Designing a nanobody against a DUF4116 domain-containing protein

The target is a DUF4116 domain-containing protein from Arcobacteraceae, or possibly one domain of it: MDFERFIEKINNNFEYKTIVKKVLSNEPCALQDAKEYLKDDKELVLFVSRFDRLIGEHISTNLKKDKEFLLEFSKYNHTAPYFMDDSLRTNKKFLLDLIKVNYKTLLLLNLDYILGLKDENN

The starting nanobody is: QLQLVESGGGLVQAGGSLRLSCTASGSTSLMGWFRQGPGKEREFVAVIDVSSGSTYYVDSVKGRFTISRDNAKNTLYLQMNSLKSEDTAVYYCAAVSARRDGYVYWGKGTRVTVSS

A model of the two together, with the target as the first chain:
Amino acid sequence: MDFERFIEKINNNFEYKTIVKKVLSNEPCALQDAKEYLKDDKELVLFVSRFDRLIGEHISTNLKKDKEFLLEFSKYNHTAPYFMDDSLRTNKKFLLDLIKVNYKTLLLLNLDYILGLKDENN
Amino acid sequence: QLQLVESGGGLVQAGGSLRLSCTASGSTSLMGWFRQGPGKEREFVAVIDVSSGSTYYVDSVKGRFTISRDNAKNTLYLQMNSLKSEDTAVYYCAAVSARRDGYVYWGKGTRVTVSS
């Protein structure tokens, strides 16, 4: 089954989370071309986050802004700093919460914002 | 693939000093030190941003430990002063690649033992 047919199968199986989870556990990159409602699905994204290091690059813009979701994501996957919305990158309190949840996130953060050496939230 | 090699661990008396080194095989964007004490989980010690030189430390080592880097040698240092028995641990170098591949790379660790 080629990649386009594989993506079409995911996009057309709107009620089949078990099938979608199995497909994404084998082919995480399929999320990149999936319908927006799958990219916005917290349960699905959290499931894949345990297996695919960079899956957060492909989630919905809404989830990239969702502080509570990103903290939960960060329990399993340290890469939120790479894909989280730009508004969060300068929010010192949120950045400290990320480190508290998963200290590895610190290695991907811009330390200048944490230390107050650059402009923070305007 | 980024490789990290630590050195400089050893036995030291409380109040003494020790300098750890870590050489990286490739370009990094952040580097840091973590440690794992007996029966404990690995914990953060210090981190440095390679480009800006900005540093961040866990509270328990502030004023005693200094993280620094020699860009020419691609080598990370941890100067540890006023050592305490609670600093006894295996110290691990950690880094992320400048390519942002999403991996955290780890060295094999160097043992520090602080005797009273």

The site is largely helical. The target offers a hydrophobic patch of L106, L107, L108, L111 and I114, along with Y103, K104 and D112, and a more polar region containing R53, H78 and Y82. Numbering is sequential along each chain and follows no antibody scheme.

All structures and binding effects here are computed and would need testing by experiment. Each design modifies the parent, the best design so far, and replacements always refer to the nanobody.

Is I48->T with Y103->A a neutral change for binding? No, it is predicted to be very detrimental. Binder I48 only grazes target L111, but binder Y103 lies against target R53 and hydrogen bonds to it, which an alanine side chain cannot reproduce. The design has no reliable pose, so the cause remains open.

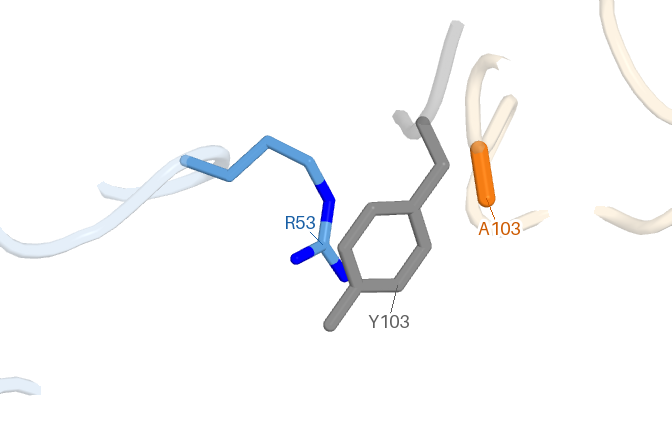
Y103->A on the parent's pose near target R53, with the old side chain gray, the new one orange and target residues blue. The close-ups each come from a single predicted structure, whose polar contacts are dashed; the discussion ignores those that don't recur across predictions.

How do D49->S and S52->I affect binding? Unfavourably: predicted binding suffers greatly. In the parent, binder D49 rests against target L111 and binder S52 brushes target D112. Isoleucine may be unwelcome beside that carboxylate, though the model cannot place this design with confidence.

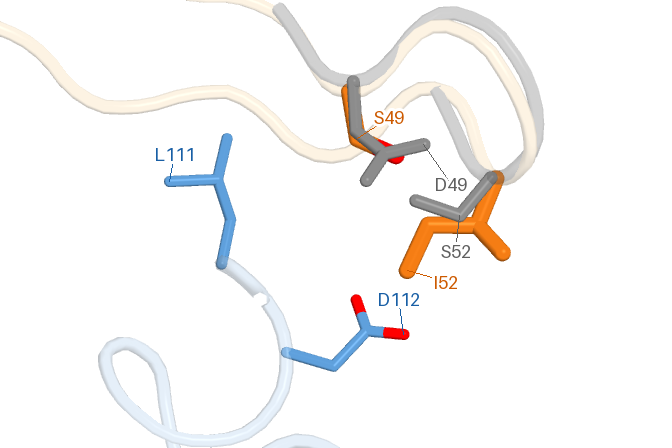
D49->S and S52->I on the parent's pose, with target L111 and D112.

Should we expect S52->T with R100->N to boost binding? No, expect a decline. Binder S52 hardly meets target D112, whereas binder R100 lies against target Y82. The shorter asparagine might not reach that ring, but there is no dependable pose to check.

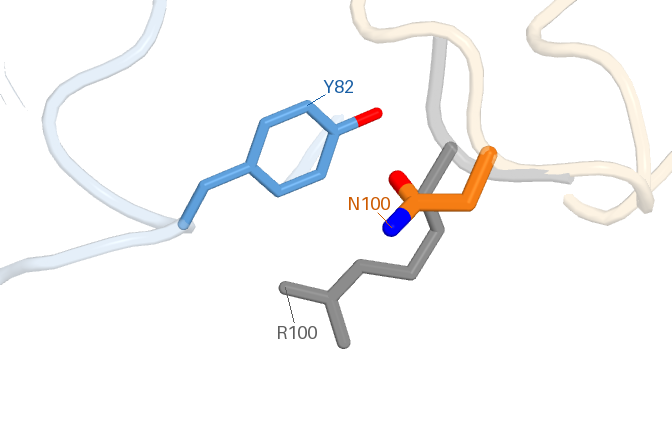
R100->N on the parent's pose, beside target Y82.

What affinity change is expected for I48->L with V96->Y? A large decrease. Binder I48 is marginal to the interface, while binder V96 fits against target L107 and L108. No trustworthy pose emerges, but tyrosine could be too large for the space valine fills.

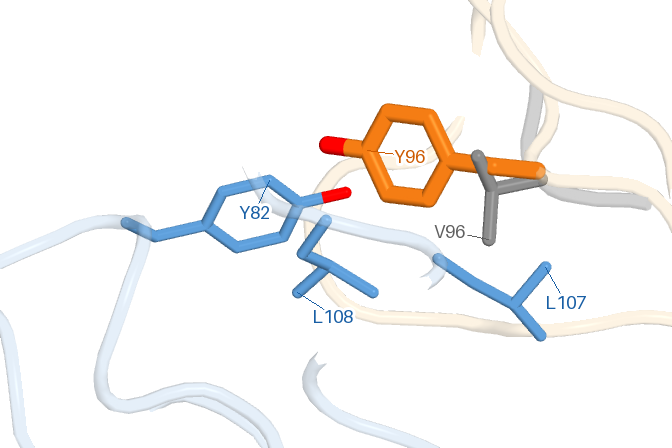
V96->Y on the parent's pose, with target Y82, L107 and L108.

Is L30->Y with R100->L neutral? No, it is computed to be highly detrimental. Binder L30 contacts target L107 and L111, and binder R100 contacts target Y82, so both regions of the site are affected. Crowding of the leucines by the new ring is plausible, although the new contacts cannot be established.

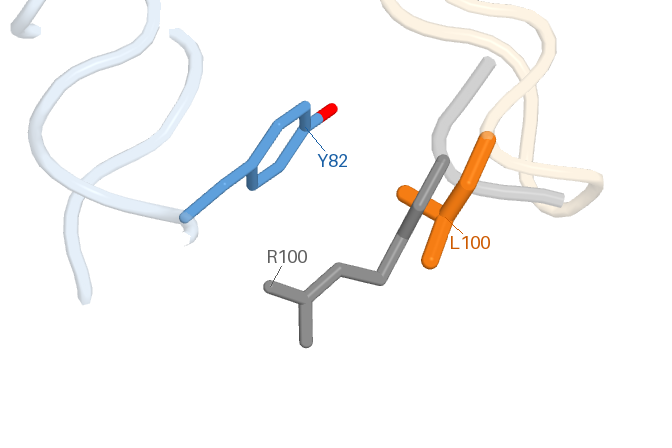
R100->L on the parent's pose, beside target Y82.

What is the effect of L30->Y with S54->K? Very unfavourable: modelled binding suffers, and no convincing pose appears. Binder S54 hydrogen bonds to target D112 in the parent. Lysine could in principle pair with that acid, yet the design fares poorly. Tyrosine at binder position 30 is now a repeat suspect, though it is not tested alone.

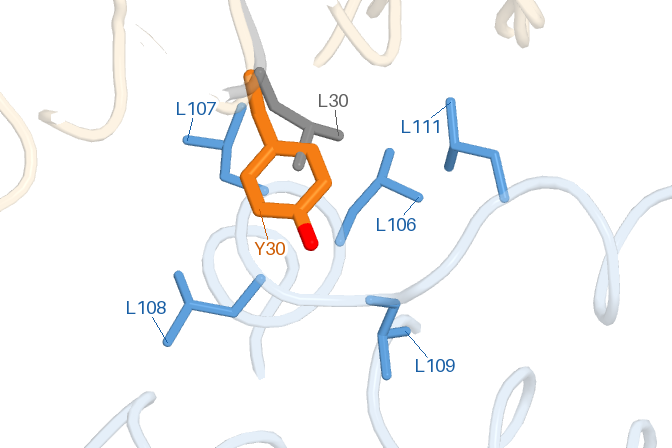
L30->Y on the parent's pose, with target L106 to L109 and L111.

Should V96->Q with G102->Y strengthen binding? No, a decline is predicted. Glutamine brings a polar group to where binder V96 meets target L107 and L108. Tyrosine adds bulk where binder G102 hydrogen bonds through its backbone to target H78. Either could hurt, and the pose is too uncertain to say which.

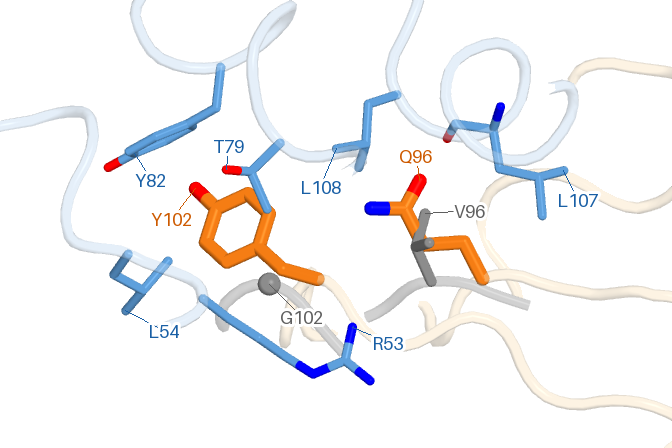
G102->Y and V96->Q, with target R53, L54, Y82, L107 and L108.

What is the expected affinity change for L30->Q with Y103->G? An increase. Binder Q30 keeps leucine's contact with target L107 and trades packing against target L111 for a hydrogen bond to the backbone of target L109. Binder G103 gives up the hold on target R53. Elsewhere, binder F44 takes over from F34 against target Y103, while binder V47 and V104 gain contacts with target L107 and K104, respectively.

The likeliest reading is that an amide suits backbone groups exposed among the leucines, though neither replacement is isolated. Both are carried into the new parent.

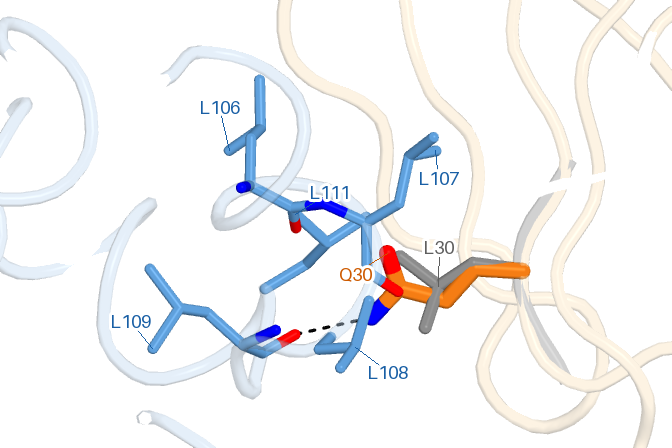
L30->Q among target L106 to L109 and L111.

Is V47->F with G102->L neutral for binding? No, it is predicted to be severely detrimental. Binder V47 already nestles against target L106, L107 and L111, and binder G102 bonds to target H78. Both replacements add volume, so crowding is a reasonable guess in the absence of a reliable pose.

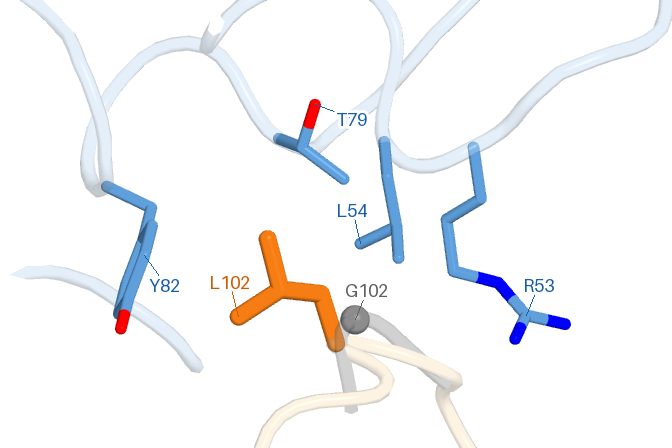
G102->L near target R53, L54, T79 and Y82.

How would you characterise D49->S with G103->Y? Favourable: predicted binding improves. The restored tyrosine again packs against target R53 and hydrogen bonds to it, while binder S49 only skims target L111. Binder Q30 adds hydrogen bonds to the backbone of target L106 and L107. Binder F34 regains target Y103, and binder Y56 loses a contact with target K118.

This design becomes the parent. Serine at binder position 49 is evidently tolerable here, so its earlier poor showing may reflect S52->I or the different parent.

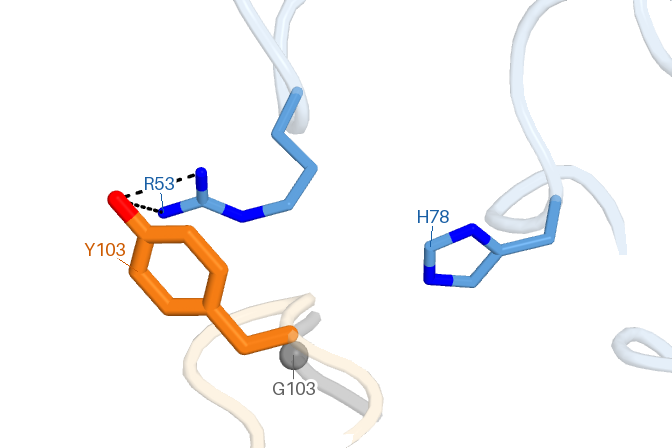
G103->Y with target R53 and H78.

Should we expect a boost from Y56->V with D101->W? No, expect a steep decline. Binder Y56 covers target L106 and I114, which valine may be too short to do. Binder D101 now only brushes target R53 and L54, and without a credible pose, the fit of tryptophan there is unknown.

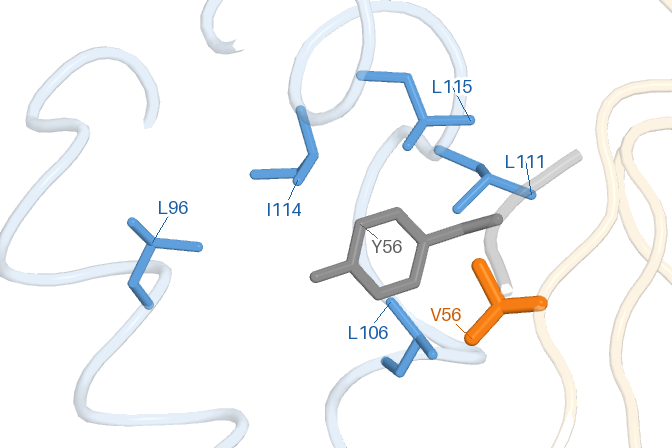
Y56->V with target L96, L106, L111, I114 and L115.

What affinity change is predicted for Q30->N with S51->G? An increase. Binder N30 keeps hydrogen bonds to the backbone of target L106 and L109, and still touches target L107, although the hydrogen bond to it goes. Binder F34 shifts from target L107 to K104. Neither serine nor glycine at binder position 51 makes steady contact.

The contacts do not explain the gain; a shorter amide or a more flexible loop might contribute. Both replacements pass into the new parent.

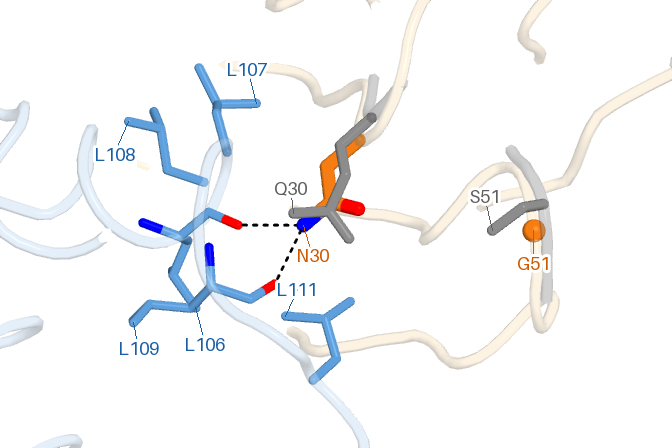
Q30->N and S51->G, with target L106 to L109 and L111.

Is M31->H with D101->L a neutral change? No, it is detrimental in the model. Binder H31 loses methionine's faint contact with target L107. Where aspartate only grazes target L54, binder L101 packs against target L54 and Y82, and its backbone bonds to target R53. However, binder R100 loses target Y82. That exchange may be costly, or histidine may fit the nanobody poorly.

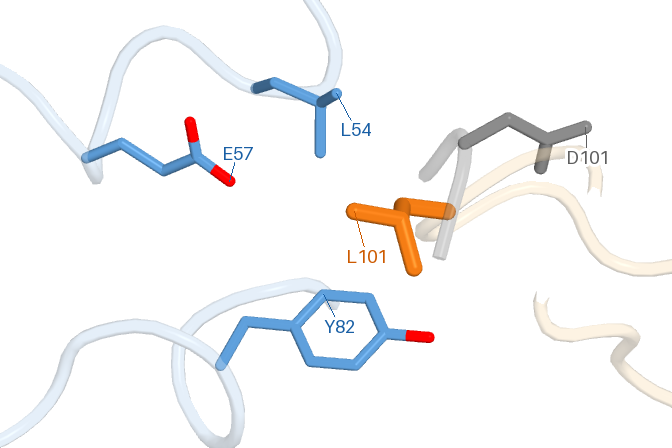
D101->L near target L54, E57 and Y82.

What do G102->F and Y103->G do to binding? They are unfavourable: predicted binding suffers. Binder F102 retains the backbone bond to target H78 and adds packing against target R53, L54 and Y82. Binder position 103 has only slight contact with target R53 and H78, before and after. The contacts give no clear reason, but moving the glycine could strain the loop.

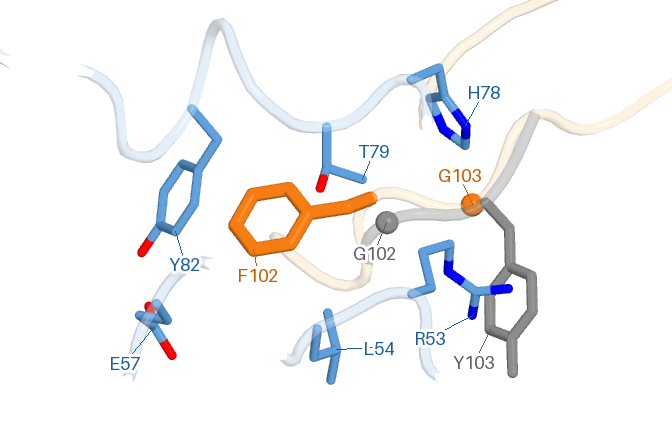
G102->F and Y103->G, with target R53, L54, H78 and Y82.

Is a boost likely from V96->R with D101->V? No, a large decline is expected. Binder R96 still contacts target L107 and L108 and adds a hydrogen bond to the latter's backbone. Binder V101 reaches target R53 and Y82. Meanwhile binder F34, R100 and V104 lose target Y103, Y82 and K104, respectively. These losses, or a charge placed among leucines, may outweigh the new bonds.

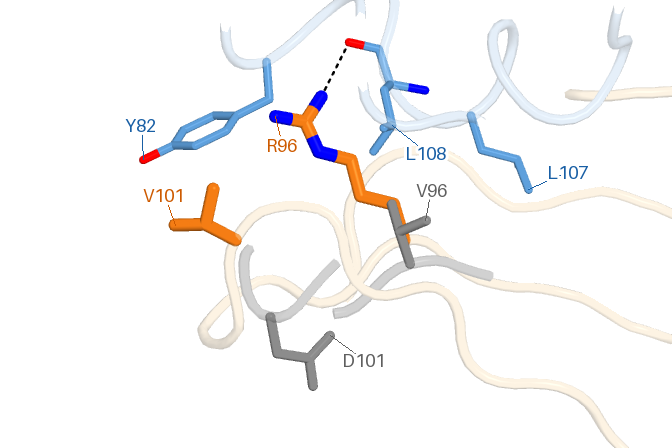
V96->R and D101->V, with target Y82, L107 and L108.

What is the expected affinity change for N30->V with G32->E? A large decrease. Valine lacks the amide with which binder N30 can bond to the backbone of target L106 and L109. Glutamate adds size and charge where binder G32 just meets target L107. Both are plausible causes, but no reliable pose is available to separate them.

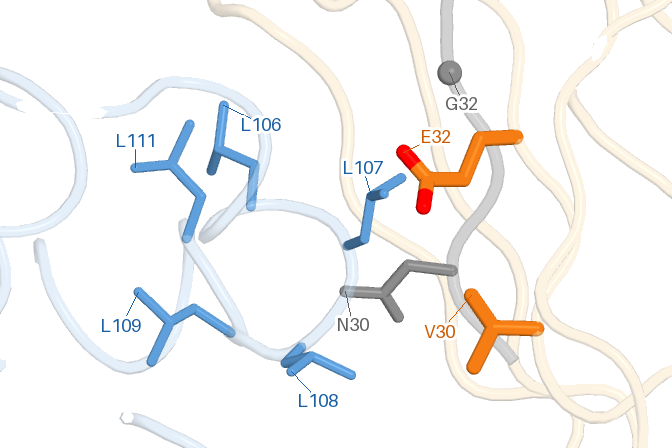
N30->V and G32->E, with target L106 to L109 and L111.

Is D101->Y with Y103->F neutral? No, it is predicted to be strongly detrimental. Binder Y101 spreads over target L54, E57 and Y82, and binder F103 settles against target R53. Yet binder R100 loses target Y82, binder V104 loses target K104, and the backbone bond of binder G102 moves from target H78 to Y82. The added ring may be displacing useful neighbours.

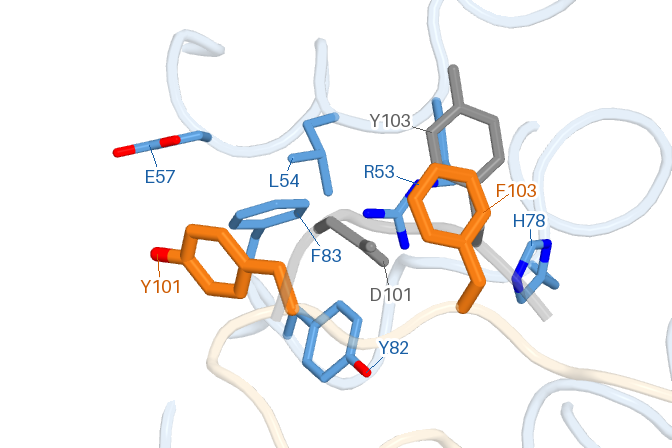
D101->Y and Y103->F, with target R53, L54, E57, H78 and Y82.

How does binding respond to N30->I with G102->L? Very unfavourably: computed binding falls sharply. Binder I30 sits against target L107 and L111 but makes none of asparagine's hydrogen bonds. Binder L102 keeps the bond to target H78 and adds contacts with target R53, L54 and Y82, while binder V104 loses target K104. Extra hydrophobic packing appears to be a poor substitute for the amide.

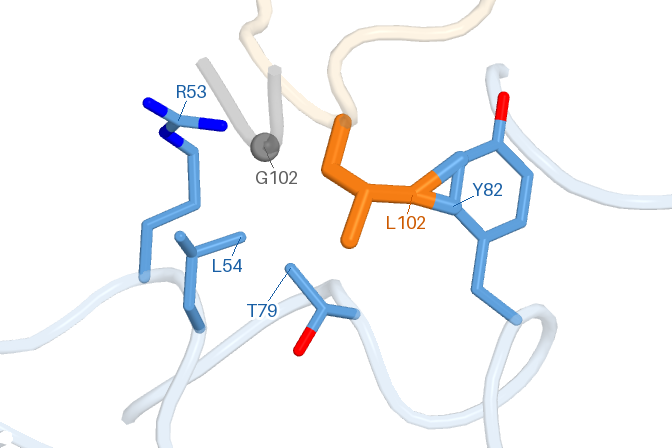
G102->L with target R53, L54, T79 and Y82.

The best design overall differs from the start by L30->N, D49->S and S51->G. It is predicted to bind far better, with moderate confidence in its interface: QLQLVESGGGLVQAGGSLRLSCTASGSTSNMGWFRQGPGKEREFVAVISVGSGSTYYVDSVKGRFTISRDNAKNTLYLQMNSLKSEDTAVYYCAAVSARRDGYVYWGKGTRVTVSS

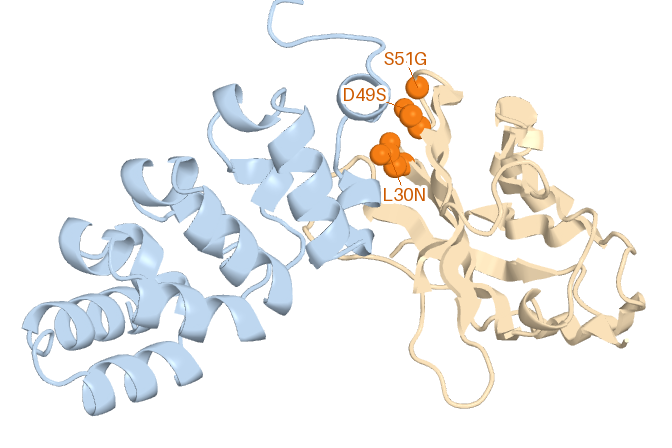
The final complex, with the target pale blue, the binder pale orange and side chains that differ from the start as orange spheres.

What does this target want from a binder? The predictions favour hydrophobic cover for its leucine patch, with compact valines at binder positions 47, 96 and 104 and aromatic rings at 44 and 56. Binder F34 and W106 add rings against target K104. Within that surface they favour an amide at binder position 30, able to hydrogen bond to the target's backbone. Around it, they favour keeping binder S54 by target D112, binder R100 against target Y82, and glycine at binder position 102, by target H78. Binder Y103 is retained, although its contact varies.

Because replacements come in pairs, the lessons for single positions are inferences. The predictions disfavour hydrophobic or aromatic residues at binder position 30, larger or polar ones at 96, and bulky or greasy ones at 101 and 102, even when these add contacts.